# Interface edits in a minibinder against a DUF4280 domain-containing protein

The binder covered a surface of loops on its target, a DUF4280 domain-containing protein from Flavobacteriales. This surface offered a nonpolar stretch of proline, leucine and isoleucine, together with a lysine, several hydroxyl side chains and exposed backbone groups. All structures and effects on binding described here were computed, not measured, and may be mistaken.

Target sequence: MPQKITDTAQLSCNQGTTPSNLSVTSQNFSTAEGKYIATEQDKQANTNIKPFGQCKLKPTSGGYLPCIPAPTVWQKTTEKDTINNYKILTEDSFCMCGTGGKIEVADKGHGEKHEIKQ

Starting binder sequence: SELEKEMQKHIDKLENPLDKKTLEDLMKEMITAYKSTAKNPKARKSFIDYLKTEFKPYVGPMPEPEDSPEGLKKFLVEMMKKMVEFLVKVNAHQ

In silico complex, binder last:
């Protein structure tokens, strides 16, 4: 059963060299281990979804260029569970980058075990 | 868009097709990031600081832009210009 993810969840891009941590700004009242639970609105480049080091899809004669995330929408969010009418992100959630990478959850950011009502 | 046109003008100076394609992709990413950060002073500053640090090997030190959406726009155009200049020099080594 995929678990909810929180602020400080570790994200990775399959084309990036370094994981980065999710920052939650969409809500500030529902938590797991004192960390705000992420929603589908936590998709803003450089605010919520931070760079993944260098990008393997940006080769140049001078080397790979740094990531500038271009996230689209979160997919595989909860079907029924919401916070403030926003669907919740889980360990199975992902976001495609406009450059071509796939952004996935590498760590949920907390150790709690909750049943998610899909 | 005017931002896209200004950046593309510099990119069009590149002859190496890999460099040209990659900088066109970078341009699209910069435009997306501009739209998501320009009106939020904290997000704008964080983005500028990231670019100054991570792109320094390509563009050298960059002056702090005016603290506004227009300042960020000018910063991105100047950064793209310097990226192009860097890559032209790399290719002209021969």
């Amino acid at each position: 059963m995929p678990q909810k993810i929180t602020d400080t969840a570790q994200l990775s891009c399959n084309q990036g060299t370094t994981p980065s941590n999710l920052s939650v700004t969409s809500q500030n009242f529902s938590t797991a281990e004192g960390k705000y639970i992420a929603t589908e609105q936590d998709k803003q480049a450089n605010t919520n979804i931070k760079p993944f080091g260098q990008c393997k899809l940006k080769p140049t004669s001078g080397g790979y260029l740094p990531c500038i995330p271009a996230p689209t929408v979160w997919q595989k969010t909860t079907e029924k569970d919401t916070i403030n009418n926003y669907k919740i992100l889980t360990e199975d959630s992902f976001c495609m980058c406009g450059t071509g990478g796939k952004i996935e959850v590498a760590d949920k950011g907390h150790g709690e075990k909750h049943e998610i009502k899909q | 868009s005017e931002l896209e046109k200004e950046m593309q003008k510099h990119i069009d100076k590149l002859e190496n097709p890999l460099d040209k394609k990659t900088l066109e992709d970078l341009m699209k990413e910069m435009i997306t990031a501009y739209k998501s950060t320009a009106k939020n002073p904290k997000a704008r500053k964080s983005f500028i600081d990231y670019l100054k640090t991570e792109f320094k090997p390509y563009v050298g030190p960059m002056p702090e832009p005016e603290d506004s959406p227009e300042g960020l726009k000018k910063f991105l155009v100047e950064m793209m210009k310097k990226m192009v200049e860097f890559l032209v020099k790399v290719n002209a080594h021969q």

In the starting model, binder helix 2 supplied hydrogen bonds from D19 to target S61, from T22 to the backbone of target P59, and from E29 to target T99. E29 also formed a salt bridge with target K58. Helix 3 laid aromatic side chains over target L65, P66 and I68, while helix 4 met target T60, S61 and L65.

Each candidate was made from the best design so far, called the baseline, and compared with it. Residues belong to the binder unless marked as the target's.

## L18V+E29V

If adopted, L18V+E29V was predicted to match the baseline as a binder. V18 kept target P59 but lost target T60. V29 gave up the salt bridge and hydrogen bond of E29 and lay against target I68 and A70. New packing, including D19 on target T60 and L26 on target K58, may have offset these losses. Neither edit was kept.

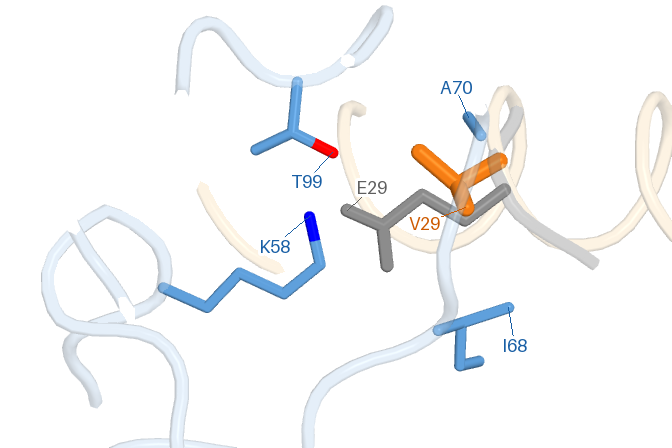
E29V is shown with the old side chain in gray, the new one in orange, and target K58, I68, A70 and T99 in blue. Throughout, dashed lines are the polar contacts of just the one model drawn; the discussion ignores those that don't recur across predictions.

## F86L

Next to the baseline, the F86L candidate was predicted to bind worse. F86, in helix 4, had only grazed target G62, and leucine made no stable contact with the target. So marginal a contact did not readily explain the decline. F86 was retained.

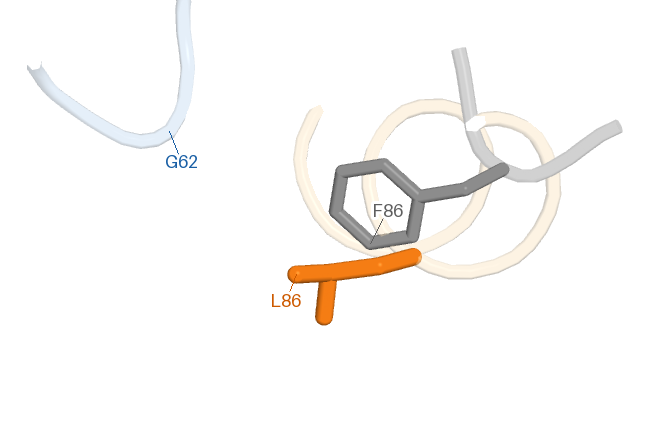
F86L is shown beside target G62.

## L23H+E54Y

The L23H+E54Y candidate probably bound worse, according to the prediction. H23 remained at the fringe of target T60 and L65, and Y54 rested on target P66 as glutamate had. N91 gained a hydrogen bond to target S61, but E29, L51 and V90 lost packing against target T99, I68 and S61, respectively. The effects of the two edits could not be separated, and both were dropped.

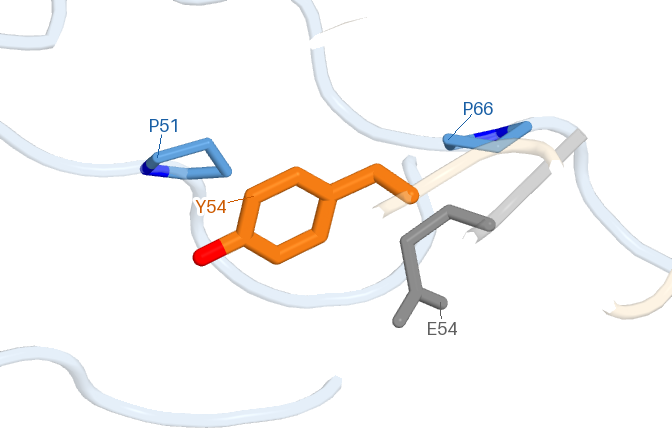
E54Y is shown with target P51 and P66.

## E54I

In the model, E54I looked like neither a better nor a worse binder than the baseline. Isoleucine kept target P66 and also reached target I68, while L51 lost its own contact there. Y58 gained a hydrogen bond to target Q54, but E29 packed less extensively. The nonpolar side chain seemed mainly to redistribute contacts, and it was not kept.

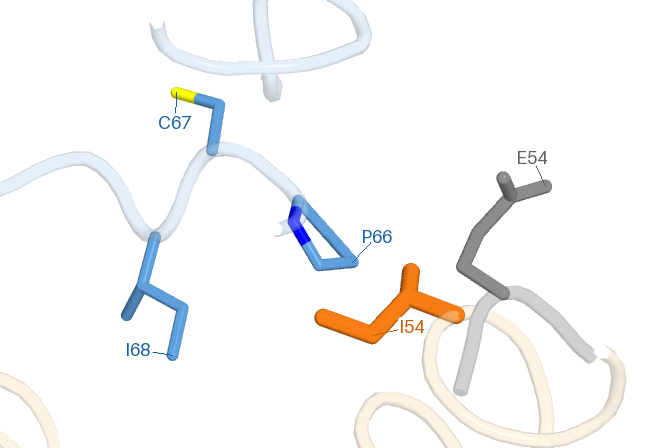
E54I is shown with target P66, C67 and I68.

## L26T

With L26T, predicted engagement with the target intensified. Leucine in this helix 2 position had leaned on target I68, whereas the shorter threonine met target L65. F55 also reached target L65 as M83 lost it, S36 bonded to the backbone of target A45, and F47 met target N46. A smaller side chain may have let the helices settle differently against the loops. L26T entered the baseline.

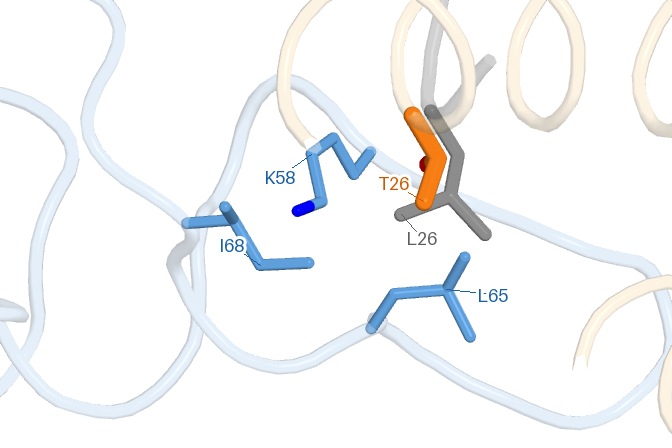
L26T is shown among target K58, L65 and I68.

## T37H

The computed affinity of the T37H candidate was maintained. T37 had only brushed target A45 and N46, while histidine packed against the latter and hydrogen-bonded to it. However, the bond from S36 to target A45 and the contact of F55 with target L65 disappeared, suggesting an even trade. The baseline was unchanged.

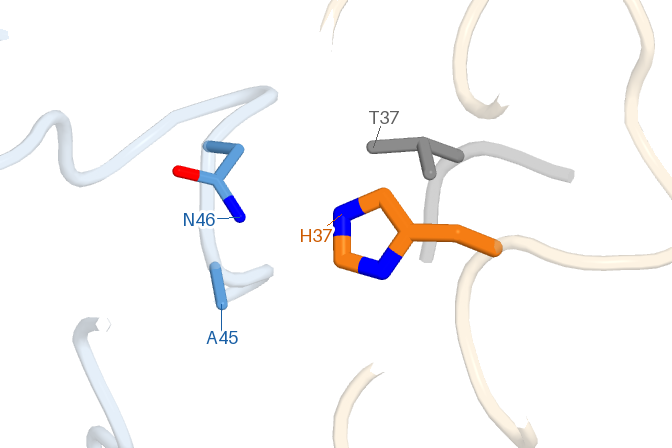
T37H is shown beside target A45 and N46.

## E54D

Introducing E54D was expected to yield a binder equal to the baseline. Aspartate preserved both the negative charge and the contact with target P66, although F55 lost target L65. Shortening this side chain apparently mattered little on its own, and the candidate was set aside.

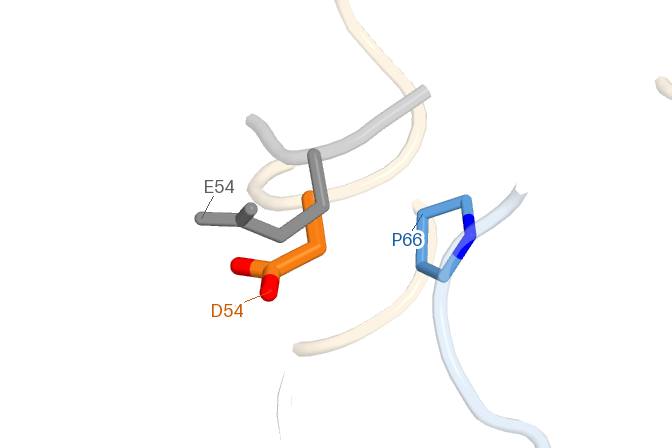
E54D is shown against target P66.

## L18T+E54D

Compared with the baseline, L18T+E54D was predicted to bind better. Both positions kept their partners, T18 on target P59 and D54 on target P66, while N16 and N91 gained hydrogen bonds to target S61. Because E54D alone had been neutral, the gain plausibly came from L18T or from the pairing. A small polar residue may suit a position so near the hydroxyl-rich part of the loop. Both edits were carried forward.

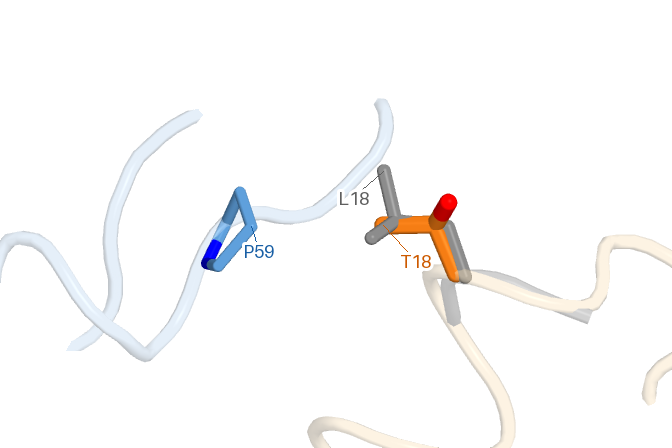
L18T is shown against target P59.

## T26L+V90L

The prediction was that T26L+V90L probably bound worse. The restored L26 touched target I68 as well as target L65, and L90 stayed on target S61. M83 regained target L65, but N16 lost its bond to target S61. Additional nonpolar contact thus brought no net benefit. This fitted the earlier preference for threonine at position 26, although V90L may have contributed. Both edits were discarded.

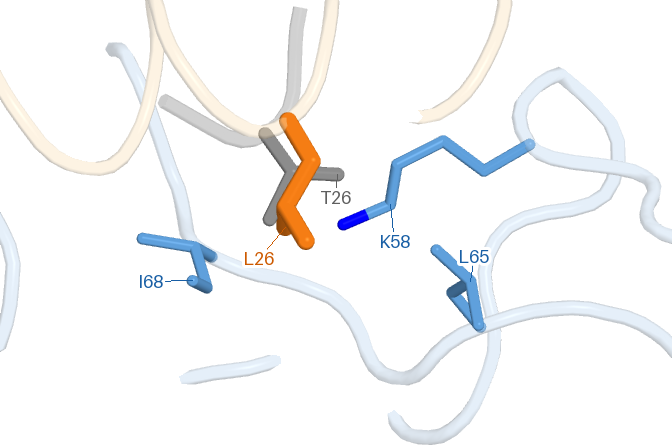
T26L is shown among target K58, L65 and I68.

## E29Q

As modelled, E29Q looked like a worse binder than the baseline. Glutamine kept the packing and the hydrogen bond to target T99, but the salt bridge with target K58 became a hydrogen bond from a neutral amide. Loss of charge was the likely cost, though the even result for L18V+E29V suggested that other changes could compensate for it. E29 was retained.

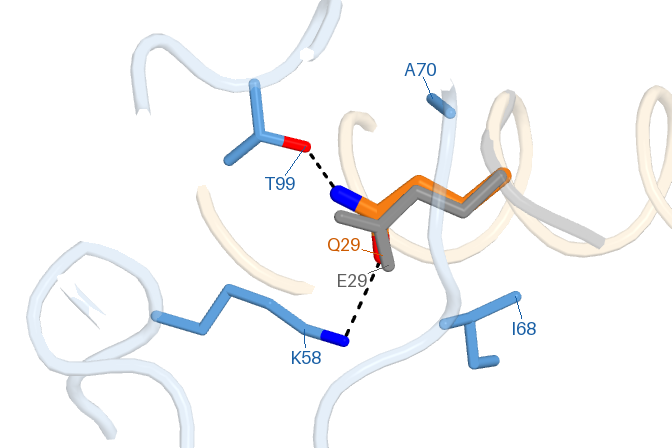
E29Q is shown with target K58, I68, A70 and T99.

## E29Q+A33H

Predicted engagement with the target faded with E29Q+A33H. Where alanine had made little contact, H33 packed against target A45 and I68 and bonded to the backbone of target P69. Q29 again lacked the salt bridge, and N16 lost its bond to target S61. The histidine contacts apparently did not make up for these losses, and neither edit was kept.

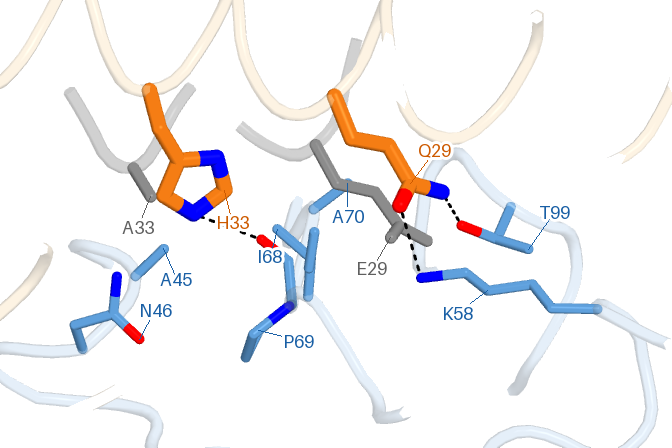
E29Q+A33H is shown with target A45, N46, K58, I68, P69, A70 and T99.

## Y50N+Y58F

Computed affinity increased with Y50N+Y58F. Position 50 stayed on target P51 but exchanged a hydrogen bond to the backbone of target C67 for one to target N46, which S46 now also touched. Y58 had bonded to the backbone of target G62 in the baseline; lacking the hydroxyl, F58 lay on target L65 and P66. N16 lost its bond to target S61.

Helix 3 may have matched the surface better, with an amide facing an amide and a plain ring facing nonpolar side chains. Neither edit was tested alone, and both entered the baseline.

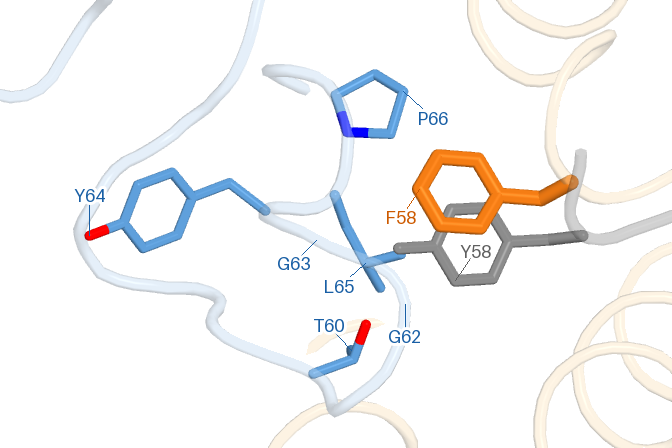
Y58F is shown with target T60, G62, G63, Y64, L65 and P66.

## F47L+L87M

Had F47L+L87M been adopted, the expected binding would have equalled that of the baseline. L47 only skimmed target N46, as F47 had, and M87 took over the contact with target T60. Both nonpolar replacements appeared to be tolerated, but the baseline stood.

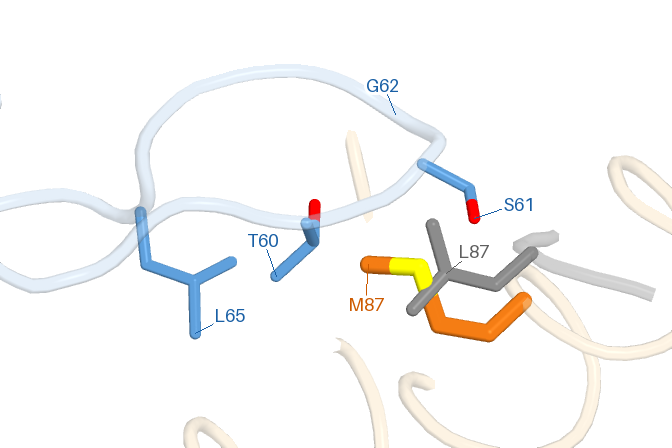
L87M is shown with target T60, S61, G62 and L65.

## F55Y+F58K

Beside the baseline, F55Y+F58K was predicted to bind equally well. Y55 kept target P66 and I68, reached target L65, and hydrogen-bonded to target K58 and the backbone of target P66. Binder K58 stayed on target L65 and bonded to the backbone of target Y64, but lost target P66. The new bonds may only have repaid the lost ring packing and the cost of removing polar groups from water. The edits were not kept.

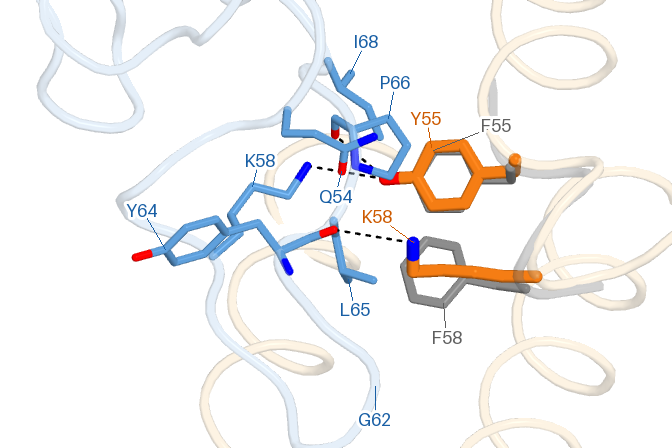
Binder edits F55Y+F58K are shown with target Q54, K58, G62, Y64, L65, P66 and I68.

## E29D

By prediction, E29D probably bound about as well as the baseline. Although shorter, aspartate preserved the salt bridge with target K58, the hydrogen bond to target T99 and the packing on target I68. Taken with E29Q, this suggested that charge mattered more than length. The baseline kept E29.

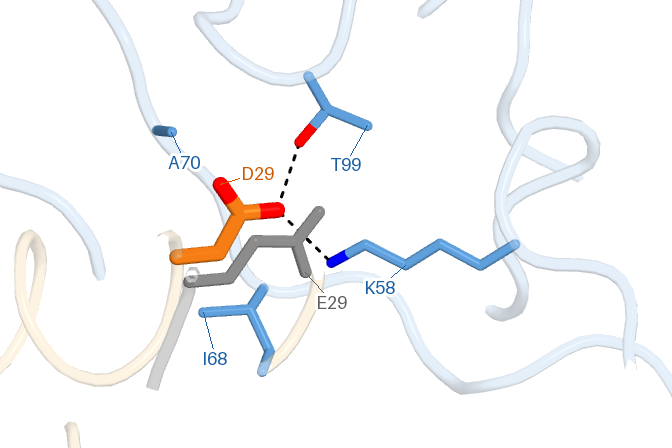
E29D is shown with target K58, I68, A70 and T99.

## D19Y+E29W

In the computation, D19Y+E29W looked like a far worse binder than the baseline. The candidate could not be placed reliably on the target, so its contacts were unknown. D19 had bonded to the side chain and backbone of target S61, and E29 to target K58 and T99. Bulky aromatics plausibly disrupted both polar anchors, but their separate effects were unresolved. Both edits were rejected.

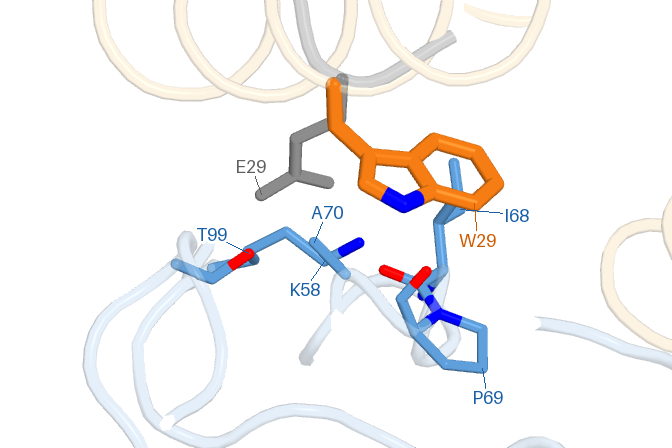
E29W is shown with the variant laid onto the earlier design's pose, near target K58, I68, P69, A70 and T99.

## F55L

With F55L, modelled engagement with the target weakened. Phenylalanine had spanned target P66 and I68, whereas leucine reached only the proline, and F58 lost target P66 as well. The aromatic ring seemed necessary to bridge this nonpolar stretch, and F55 was retained.

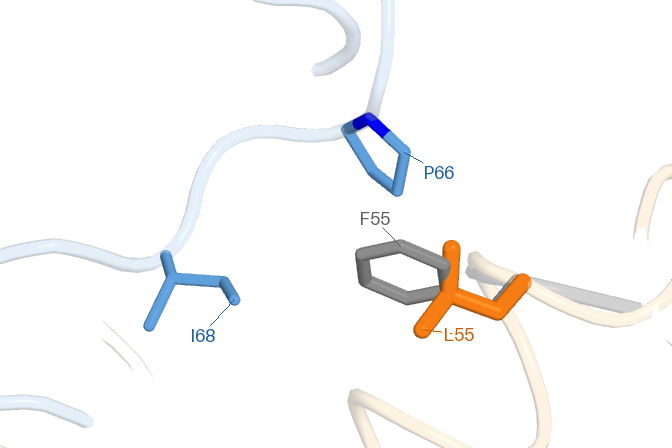
F55L is shown against target P66 and I68.

## L18T+L26T+Y50N+E54D+Y58F

The best design overall carried L18T+L26T+Y50N+E54D+Y58F. It was predicted to bind far better than the starting design, and its interface was modelled with confidence.

Final binder sequence: SELEKEMQKHIDKLENPTDKKTLEDTMKEMITAYKSTAKNPKARKSFIDNLKTDFKPFVGPMPEPEDSPEGLKKFLVEMMKKMVEFLVKVNAHQ

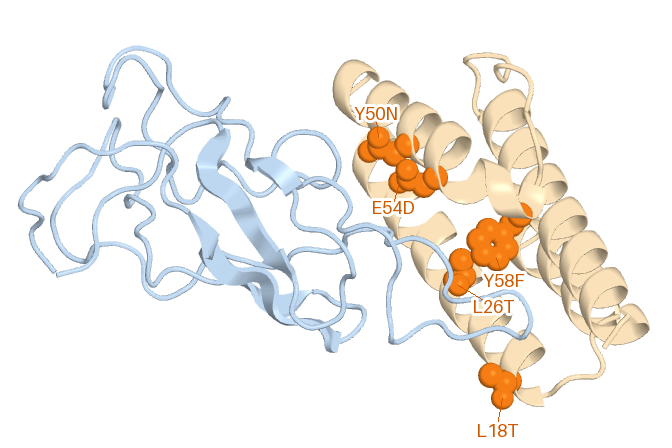
The whole final complex is shown with the target in pale blue, the binder in pale orange, and side chains that differ from the start as orange spheres.

## What the target wants from a binder

The predictions favored a polar grip from helix 2. An acid at position 29, either glutamate or aspartate, engaged target K58 and T99. D19 and T22 held target S61 and the backbone of target P59, although neither was varied alone. Threonine was preferred to leucine at position 26 and, alongside D54, at position 18.

On helix 3, they favored an aromatic ring at position 55 across target P66 and I68, together with the pairing of N50, facing target N46, and F58, covering target L65 and P66. Position 54 accepted glutamate, aspartate or isoleucine, and positions 37, 47 and 87 tolerated the replacements tried.

The predictions disfavored glutamine at position 29, leucine at 55 or 86, the pair L23H+E54Y and, most strongly, bulky aromatics at 19 and 29 together. Added hydrogen bonds or packing often left predicted binding no better, and every improvement came from a candidate with smaller side chains at the edited positions.